Student: How does a nanobody grip a surface where acidic side chains and an arginine lie among aromatic and aliphatic ones? That is the problem on this phage protein from Vibrionaceae.

The target is: MAIQAVEVKRDEMGNFVHPDYPWALESGDYADVAMWFVDHGLFYQVDLFDRSASEELKREFYQSESKNLTIWNPKPPCAGAFLLAIQNYEDEPYAVWAVHAEQIRAV

The starting nanobody is: QVQLQESGGGLVQPGGSLRLSCAASGSDLGDYDVGWYRQPPGKQREWVATINVLNRTSYADSVKGRFAISRDNAKNTVYLQMNDLKPEDTAVYYCNAQIFIKESWGQGTQVTVSS

Here is the predicted structure of the unmutated complex.
């Protein structure tokens, strides 16, 4: 069935994972991941904290003892995009966005 | 918009090796999923390998164990190391970079595997 946006409830460390998140994105064969997005009619984008956050925010994050992501509020890449994940993996934080291809084609 | 330039193609004997390069300008490839595709003579373009933004790699079955894709963000370049080349690997090889809905292709580089 169609994957839909859910309310983003970040945990105490600022992490969020969509219930239908494709865990293979992080550890699996990329072809299986690409098929998953195609099968669900989704485009996706990965925002890397180190590449997208301001220098000020990066300084604040890396100087902190907790490495807590609550200070990072990445922006959706387009109208209708929804979060699949926002996580910190071994001090490499990232966000994964999805959007339904149908919404892009309507433009 | 990212602009892509492939290089490193050529004529090689079966069993030989080549390393293709895909150098980018205009944007930083570190934000892109980057792939290699090839078009054999008289056939449709086919996927070869991809390296995603998280540096996870994937390969077509026909090249697994022989080809390796890698990324050097400092040089804004993606490579395809091709080992144990076979005549069926003869094709024009294209680099592709994709971020979200945006996609760019290079012009291609010819690889010919022939005795």
């Amino acid at each position: 069935m169609a994957i839909q946006a859910v309310e983003v409830k970040r945990d105490e460390m600022g992490n969020f994972v969509h219930p239908d998140y494709p865990w293979a994105l992080e550890s699996g064969d990329y072809a299986d991941v690409a098929m998953w997005f195609v099968d669900h009619g989704l485009f996706y984008q990965v925002d890397l904290f180190d590449r997208s956050a301001s220098e000020e925010l990066k300084r604040e994050f890396y100087q902190s003892e907790s490495k807590n992501l609550t200070i990072w509020n990445p922006k959706p890449p387009c109208a209708g995009a929804f979060l699949l994940a926002i996580q910190n993996y071994e001090d490499e934080p990232y966000a994964v966005w999805a959007v339904h291809a149908e919404q892009i084609r309507a433009v | 918009q990212v602009q892509l330039q492939e290089s490193g193609g050529g004529l090689v004997q079966p069993g030989g090796s080549l390393r293709l390069s895909c150098a980018a300008s205009g944007s930083d490839l570190g934000d892109y999923d980057v792939g290699w595709y090839r078009q054999p003579p008289g056939k449709q373009r086919e996927w070869v390998a991809t390296i995603n933004v998280l540096n996870r790699t994937s390969y077509a079955d026909s090249v697994k164990g022989r080809f390796a894709i890698s990324r050097d963000n400092a040089k804004n370049t993606v490579y395809l190391q091709m080992n144990d080349l076979k005549p069926e690997d003869t094709a024009v090889y294209y680099c592709n970079a994709q971020i979200f809905i945006k996609e760019s292709w290079g012009q291609g580089t010819q690889v010919t595997v022939s005795s």

Tutor: It has to cover the greasy parts while accommodating the charges. All structures and binding changes here are computed predictions, not observations. Numbering is sequential along each chain, not by an antibody scheme. We compare each variant with the incumbent, the best design so far.

Student: Tell me whether D28H affects binding.

Tutor: It doesn't appear to, in the prediction. This CDR1 position trades a salt bridge with target Arg51 for a hydrogen bond, which may compensate. The starting design stays.

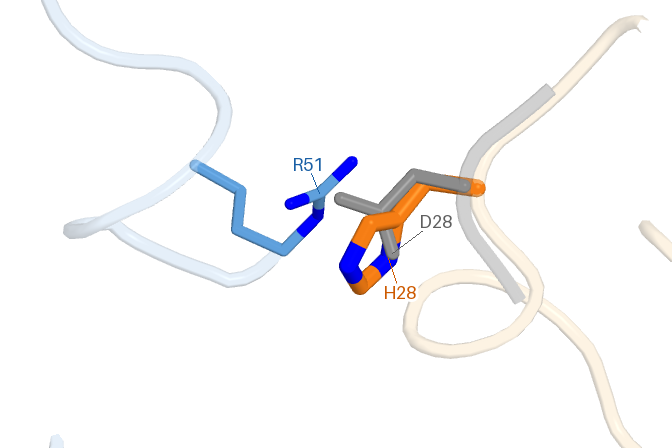
D28H beside target Arg51, with the old side chain gray, the new one orange and target residues blue. Each close-up shows one of several predicted models, with close polar atoms joined by dashes; the text counts only contacts that most of the models share.

Student: Should T50L with V53L be avoided?

Tutor: Yes, predicted binding drops. In CDR2, Thr50 rests on target Tyr30, and Val53 on target Val46 and Leu48. Larger side chains may crowd them, but no reliable pose emerges to show it.

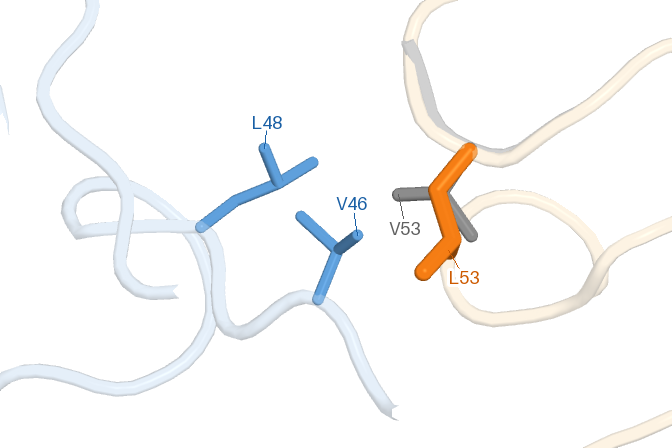
V53L near target Val46 and Leu48, with the variant laid onto the earlier pose.

Student: How would you describe the impact of D31N, N52F and F100I together?

Tutor: Negative, most likely, and the modelled pose is uncertain. The mutations remove the charge pairing with target Arg51, add bulk beside target Tyr30, and take CDR3's aromatic ring from a patch around target Phe43 and Tyr44. Any could be responsible.

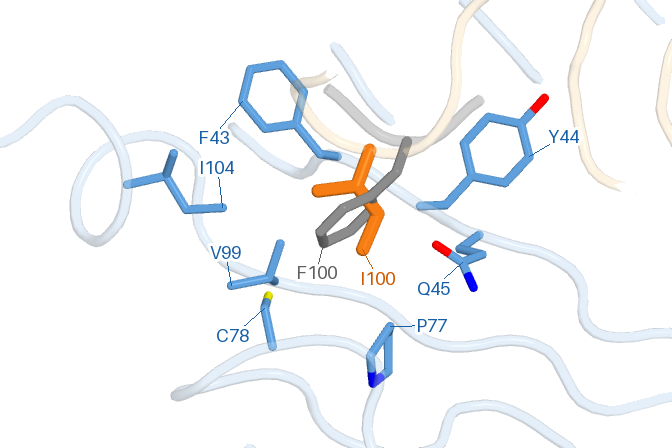
F100I among target Phe43, Tyr44, Gln45, Pro77, Cys78, Val99 and Ile104.

Student: What happens to affinity when I101L is introduced?

Tutor: Predicted affinity falls. CDR3's Ile101 nestles against target Phe43 and Ile104, whereas the leucine variant has no dependable pose. Both are hydrophobic, so branching presumably matters.

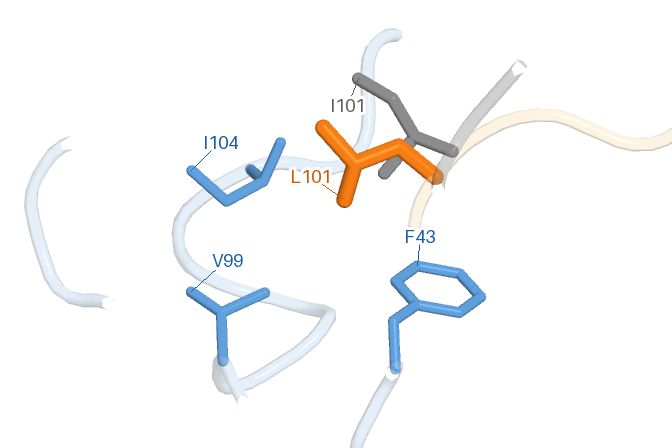
I101L near target Phe43, Val99 and Ile104.

Student: Would you expect G30R with I99R to help engage the target?

Tutor: Yes, it should help greatly, and this becomes the incumbent. CDR3's Arg99 keeps isoleucine's contact with target Gln45, adding a hydrogen bond to target Val46's backbone and a salt bridge with target Asp47. CDR1's Arg30 lies against target Arg51, which glycine only grazed, despite their like charges. Arg99 looks the likelier contributor, but they arrive together.

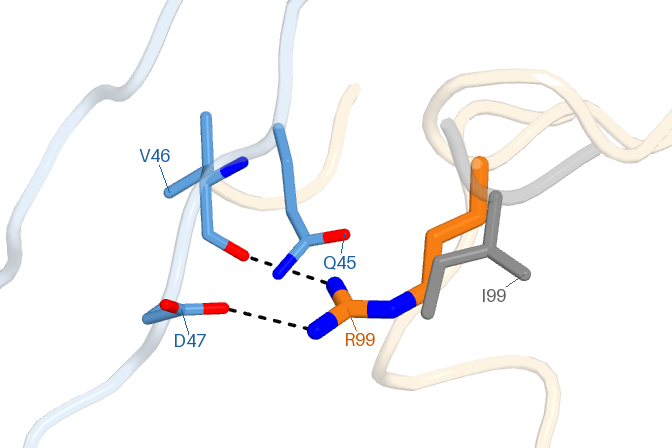
I99R beside target Gln45, Val46 and Asp47.

Student: Tell me whether D33A with N52G affects binding.

Tutor: It seems to: predicted binding weakens. Alanine loses Asp33's hydrogen bonds to target Tyr30 and Tyr44. Glycine loses Asn52's bond to target Leu25's backbone and most of its Tyr30 contact. New contacts from binder Thr57 and Ser58 apparently don't compensate.

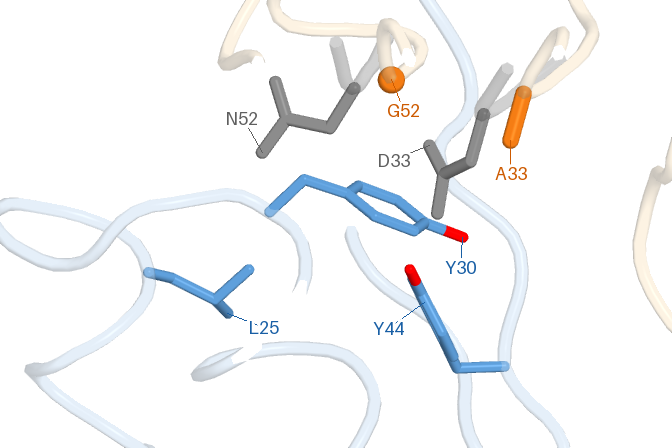
D33A and N52G near target Leu25, Tyr30 and Tyr44.

Student: Should the combination R30S, R56M and S58A be avoided?

Tutor: Yes, modelled binding drops, and the nanobody docks differently. Ser30 has no stable contact. CDR2's Arg56 and Ser58 bond to the target backbone at Glu26 and Tyr30; their nonpolar replacements land on target Val38 and Phe43 instead. Losing those polar anchors may release the original pose.

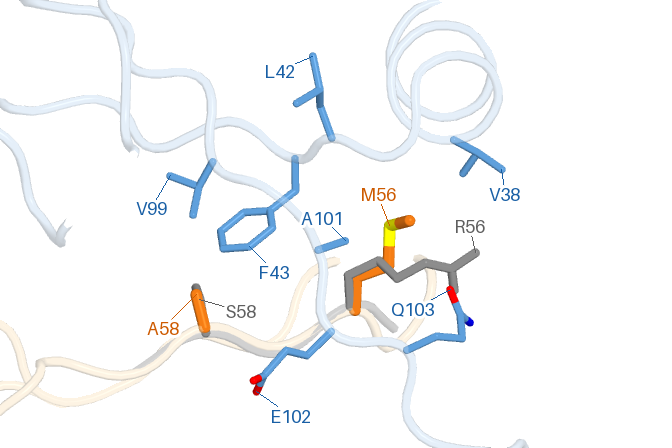
R56M and S58A near target Val38 and Phe43, with the old binder laid onto the new pose.

Student: How would you describe the impact of D28V with L54F?

Tutor: Negative, most likely, with another change in predicted pose. Position 28 loses its salt bridge and leaves target Arg51. In CDR2, Leu54 fits against target Val46 and Tyr94, but phenylalanine ends up on target Tyr30. The ring may be too bulky for the original spot.

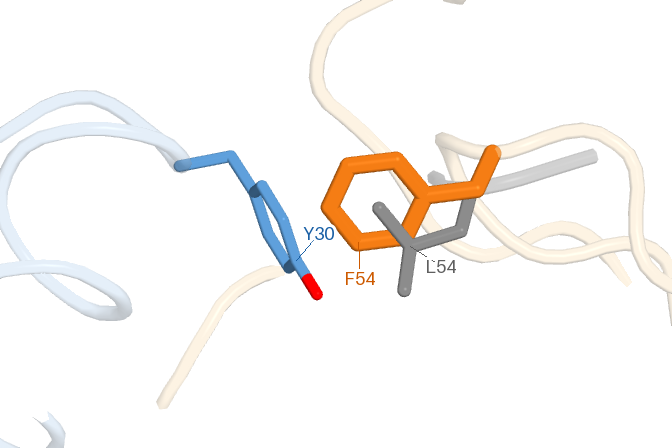
L54F beside target Tyr30, with the old binder laid onto the new pose.

Student: What happens to affinity with R30Y, D33T and I101V?

Tutor: Predicted affinity falls sharply, and the pose shifts. Binder positions 30 and 33 lose their steady contacts, and CDR1's salt bridges to target Arg51 disappear. Val101 leaves target Phe43 and Ile104 for Glu26, Val46 and Tyr94. Disturbing several anchors at once may be too much.

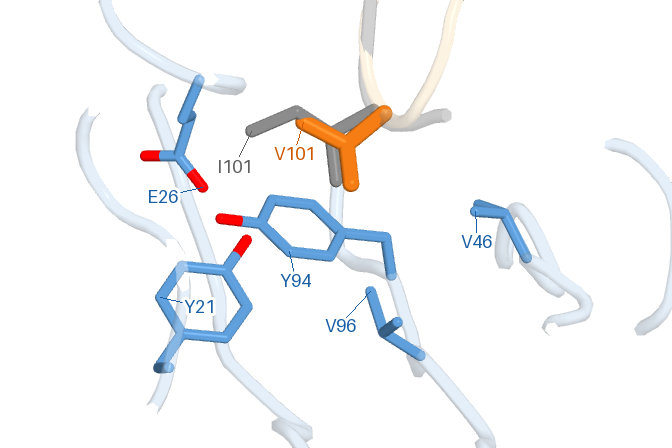
I101V near target Glu26, Val46 and Tyr94, with the old binder laid onto the new pose.

Student: Would you expect K102E to help?

Tutor: Yes, it should, and it joins the incumbent. Neither residue at this CDR3 position steadily touches the target. Binder Arg56 gains contact with target Ser27, but the contacts don't really explain the improvement.

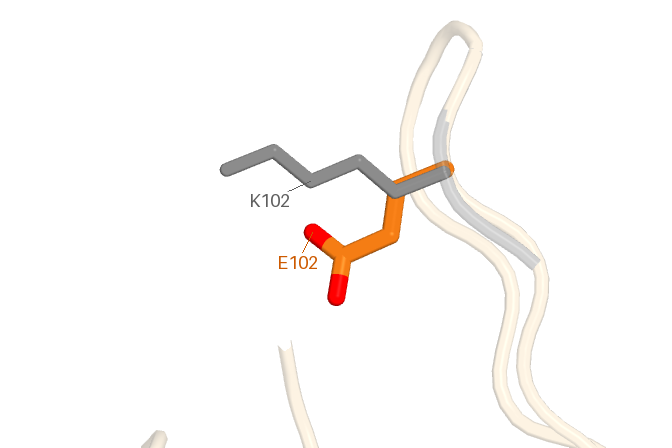
K102E, with no target residue close enough to be drawn.

Student: Tell me whether D31F affects binding.

Tutor: It seems to: predicted binding weakens greatly. Phenylalanine still touches target Arg51 but cannot form Asp31's salt bridge. Binder Arg99 also loses its bonds to target Val46 and Asp47, so this CDR1 charge may help seat the wider interface.

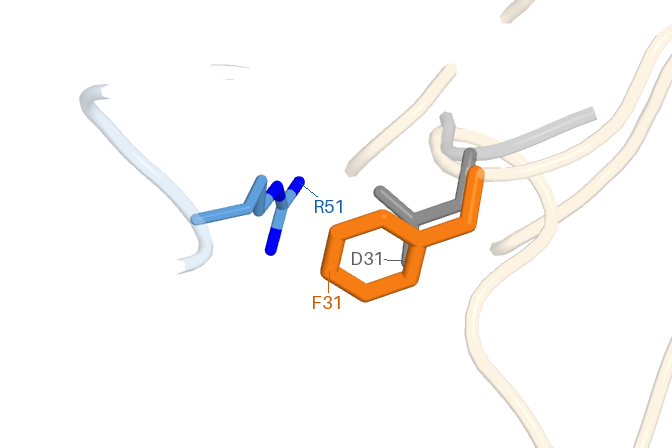
D31F beside target Arg51.

Student: Should D28I, T50G and N52L together be avoided?

Tutor: No, they boost predicted binding and give a new incumbent. Ile28 stays against target Arg51 without the salt bridge. Gly50 largely withdraws from target Tyr30, while Leu52 trades a backbone hydrogen bond for packing on target Tyr30 and Val33. The binder's framework Tyr37 now hydrogen-bonds to that tyrosine. Glycine may make room, though no mutation can be credited alone.

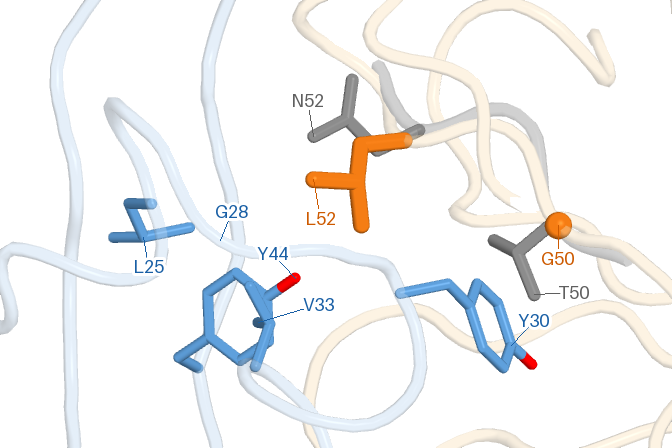
N52L and T50G near target Leu25, Tyr30 and Val33.

Student: How would you describe the impact of G50S, I51L and F100P?

Tutor: Strongly negative, most likely, with a shift in the modelled pose. Binder positions 50 and 51 have little contact before or after, but framework Tyr37 and Trp47 lose target Tyr30. Pro100 keeps only target Phe43 from phenylalanine's broad patch, and the backbone hydrogen bond with target Tyr44 goes. Proline lacks both the aromatic ring and an amide hydrogen, making it a plausible culprit.

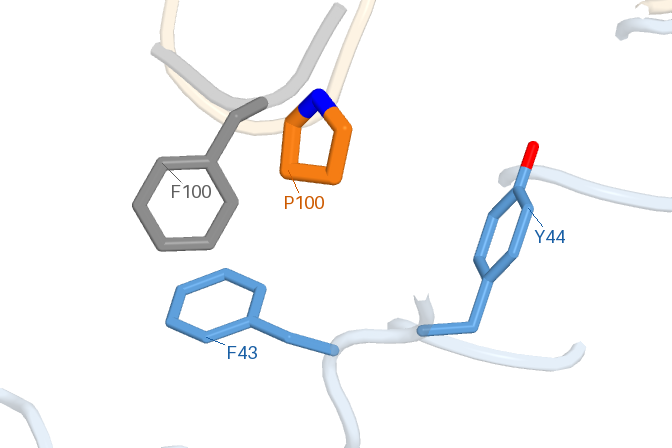
F100P near target Phe43 and Tyr44, with the old binder laid onto the new pose.

Student: What happens to affinity with I51M, L54E and R56A?

Tutor: Predicted affinity falls steeply, leaving no trustworthy pose. Ile51 only brushes target Tyr30, so I suspect the others. Glutamate puts a charge where Leu54 meets target Tyr94, and alanine cannot replace Arg56's hydrogen bonds to the target backbone at Leu25, Glu26 and Gly28.

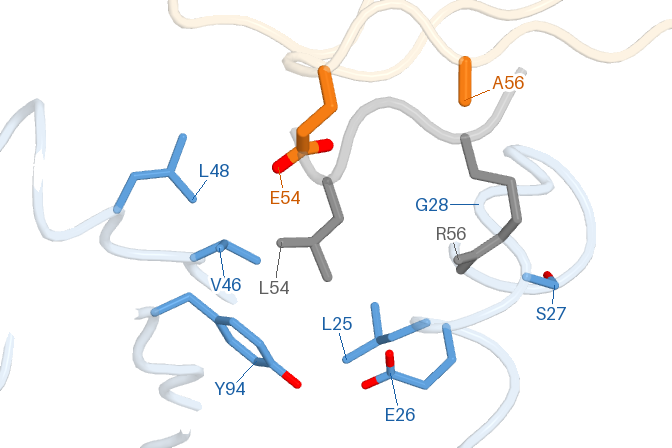
R56A and L54E near target Leu25, Glu26, Gly28 and Tyr94.

Student: Would you expect I28T, D31W and G50F to help?

Tutor: No, they should badly hinder engagement, and the model cannot place the nanobody reliably. Threonine offers target Arg51 less nonpolar surface, tryptophan removes Asp31's salt bridge to it, and phenylalanine may crowd target Tyr30. The result fits D31F without isolating a cause.

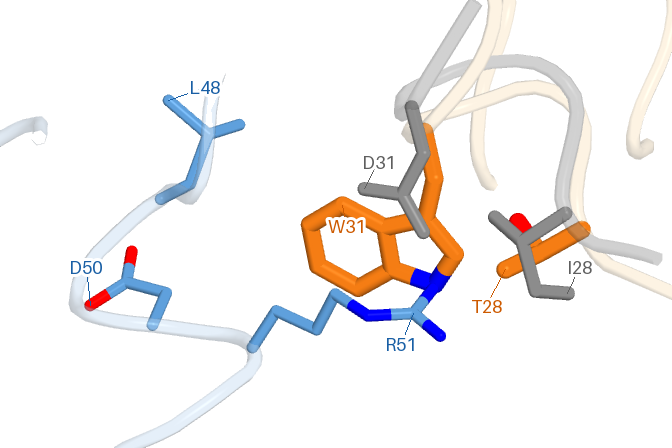
D31W and I28T near target Leu48, Asp50 and Arg51.

Student: Tell me whether R99L affects binding.

Tutor: It seems to: predicted binding weakens. Leucine still rests on target Gln45 but loses the bond to Val46's backbone and the salt bridge with Asp47. This lone mutation suggests that arginine's charged tip matters.

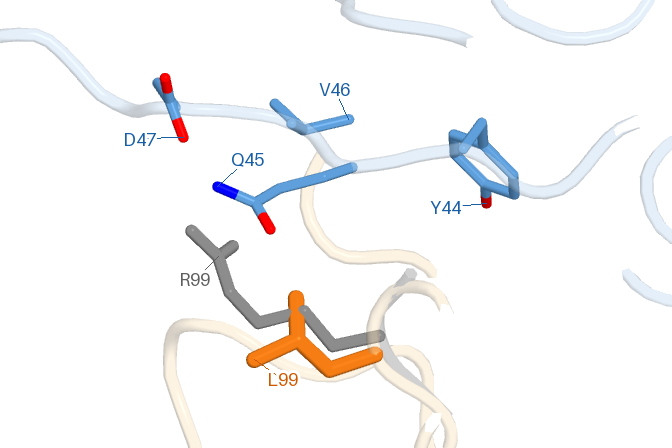
R99L beside target Tyr44, Gln45, Val46 and Asp47.

Student: Which design is best overall?

Tutor: The incumbent carrying D28I, G30R, T50G, N52L, I99R and K102E. It is predicted to bind far better than the start, with a confidently modelled interface in which binder Arg30 also forms a salt bridge with target Glu92.

Its sequence is: QVQLQESGGGLVQPGGSLRLSCAASGSILRDYDVGWYRQPPGKQREWVAGILVLNRTSYADSVKGRFAISRDNAKNTVYLQMNDLKPEDTAVYYCNAQRFIEESWGQGTQVTVSS

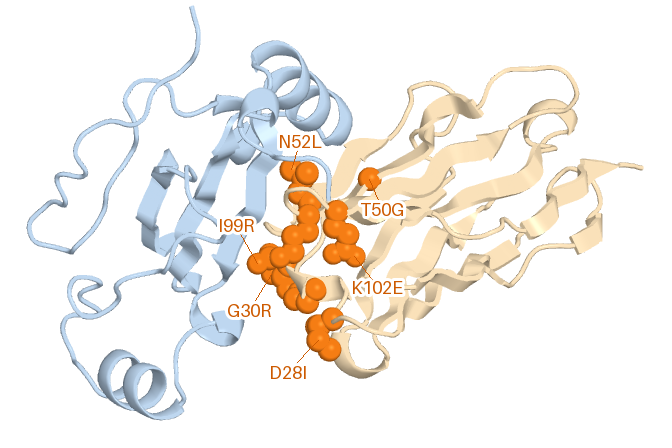
The final complex, target pale blue and binder pale orange, with side chains that differ from the start as orange spheres.

Student: So what does this target want from a binder?

Tutor: The predictions favor complementary charges alongside well-fitted hydrophobic side chains. Single mutations support Asp31 facing target Arg51, Arg99 facing target Asp47, isoleucine over leucine at 101 against target Phe43 and Ile104, and, for unclear reasons, Glu102. Binder position 28 can do without its charge.

With less certainty, since they change only in combination, the predictions favor aromatic Phe100 on the patch around target Phe43, Asp33 bonding to target Tyr44, and Arg56 bonding to the backbone around target Glu26. They also favor tiny Gly50 and aliphatic Leu52 beside target Tyr30, with Val53 on target Val46 and Leu48, and Leu54 on target Tyr94. They argue against neutralizing binder positions 31 or 99, stripping its polar anchors, putting proline at 100, or adding bulk at 50, 53 or 54.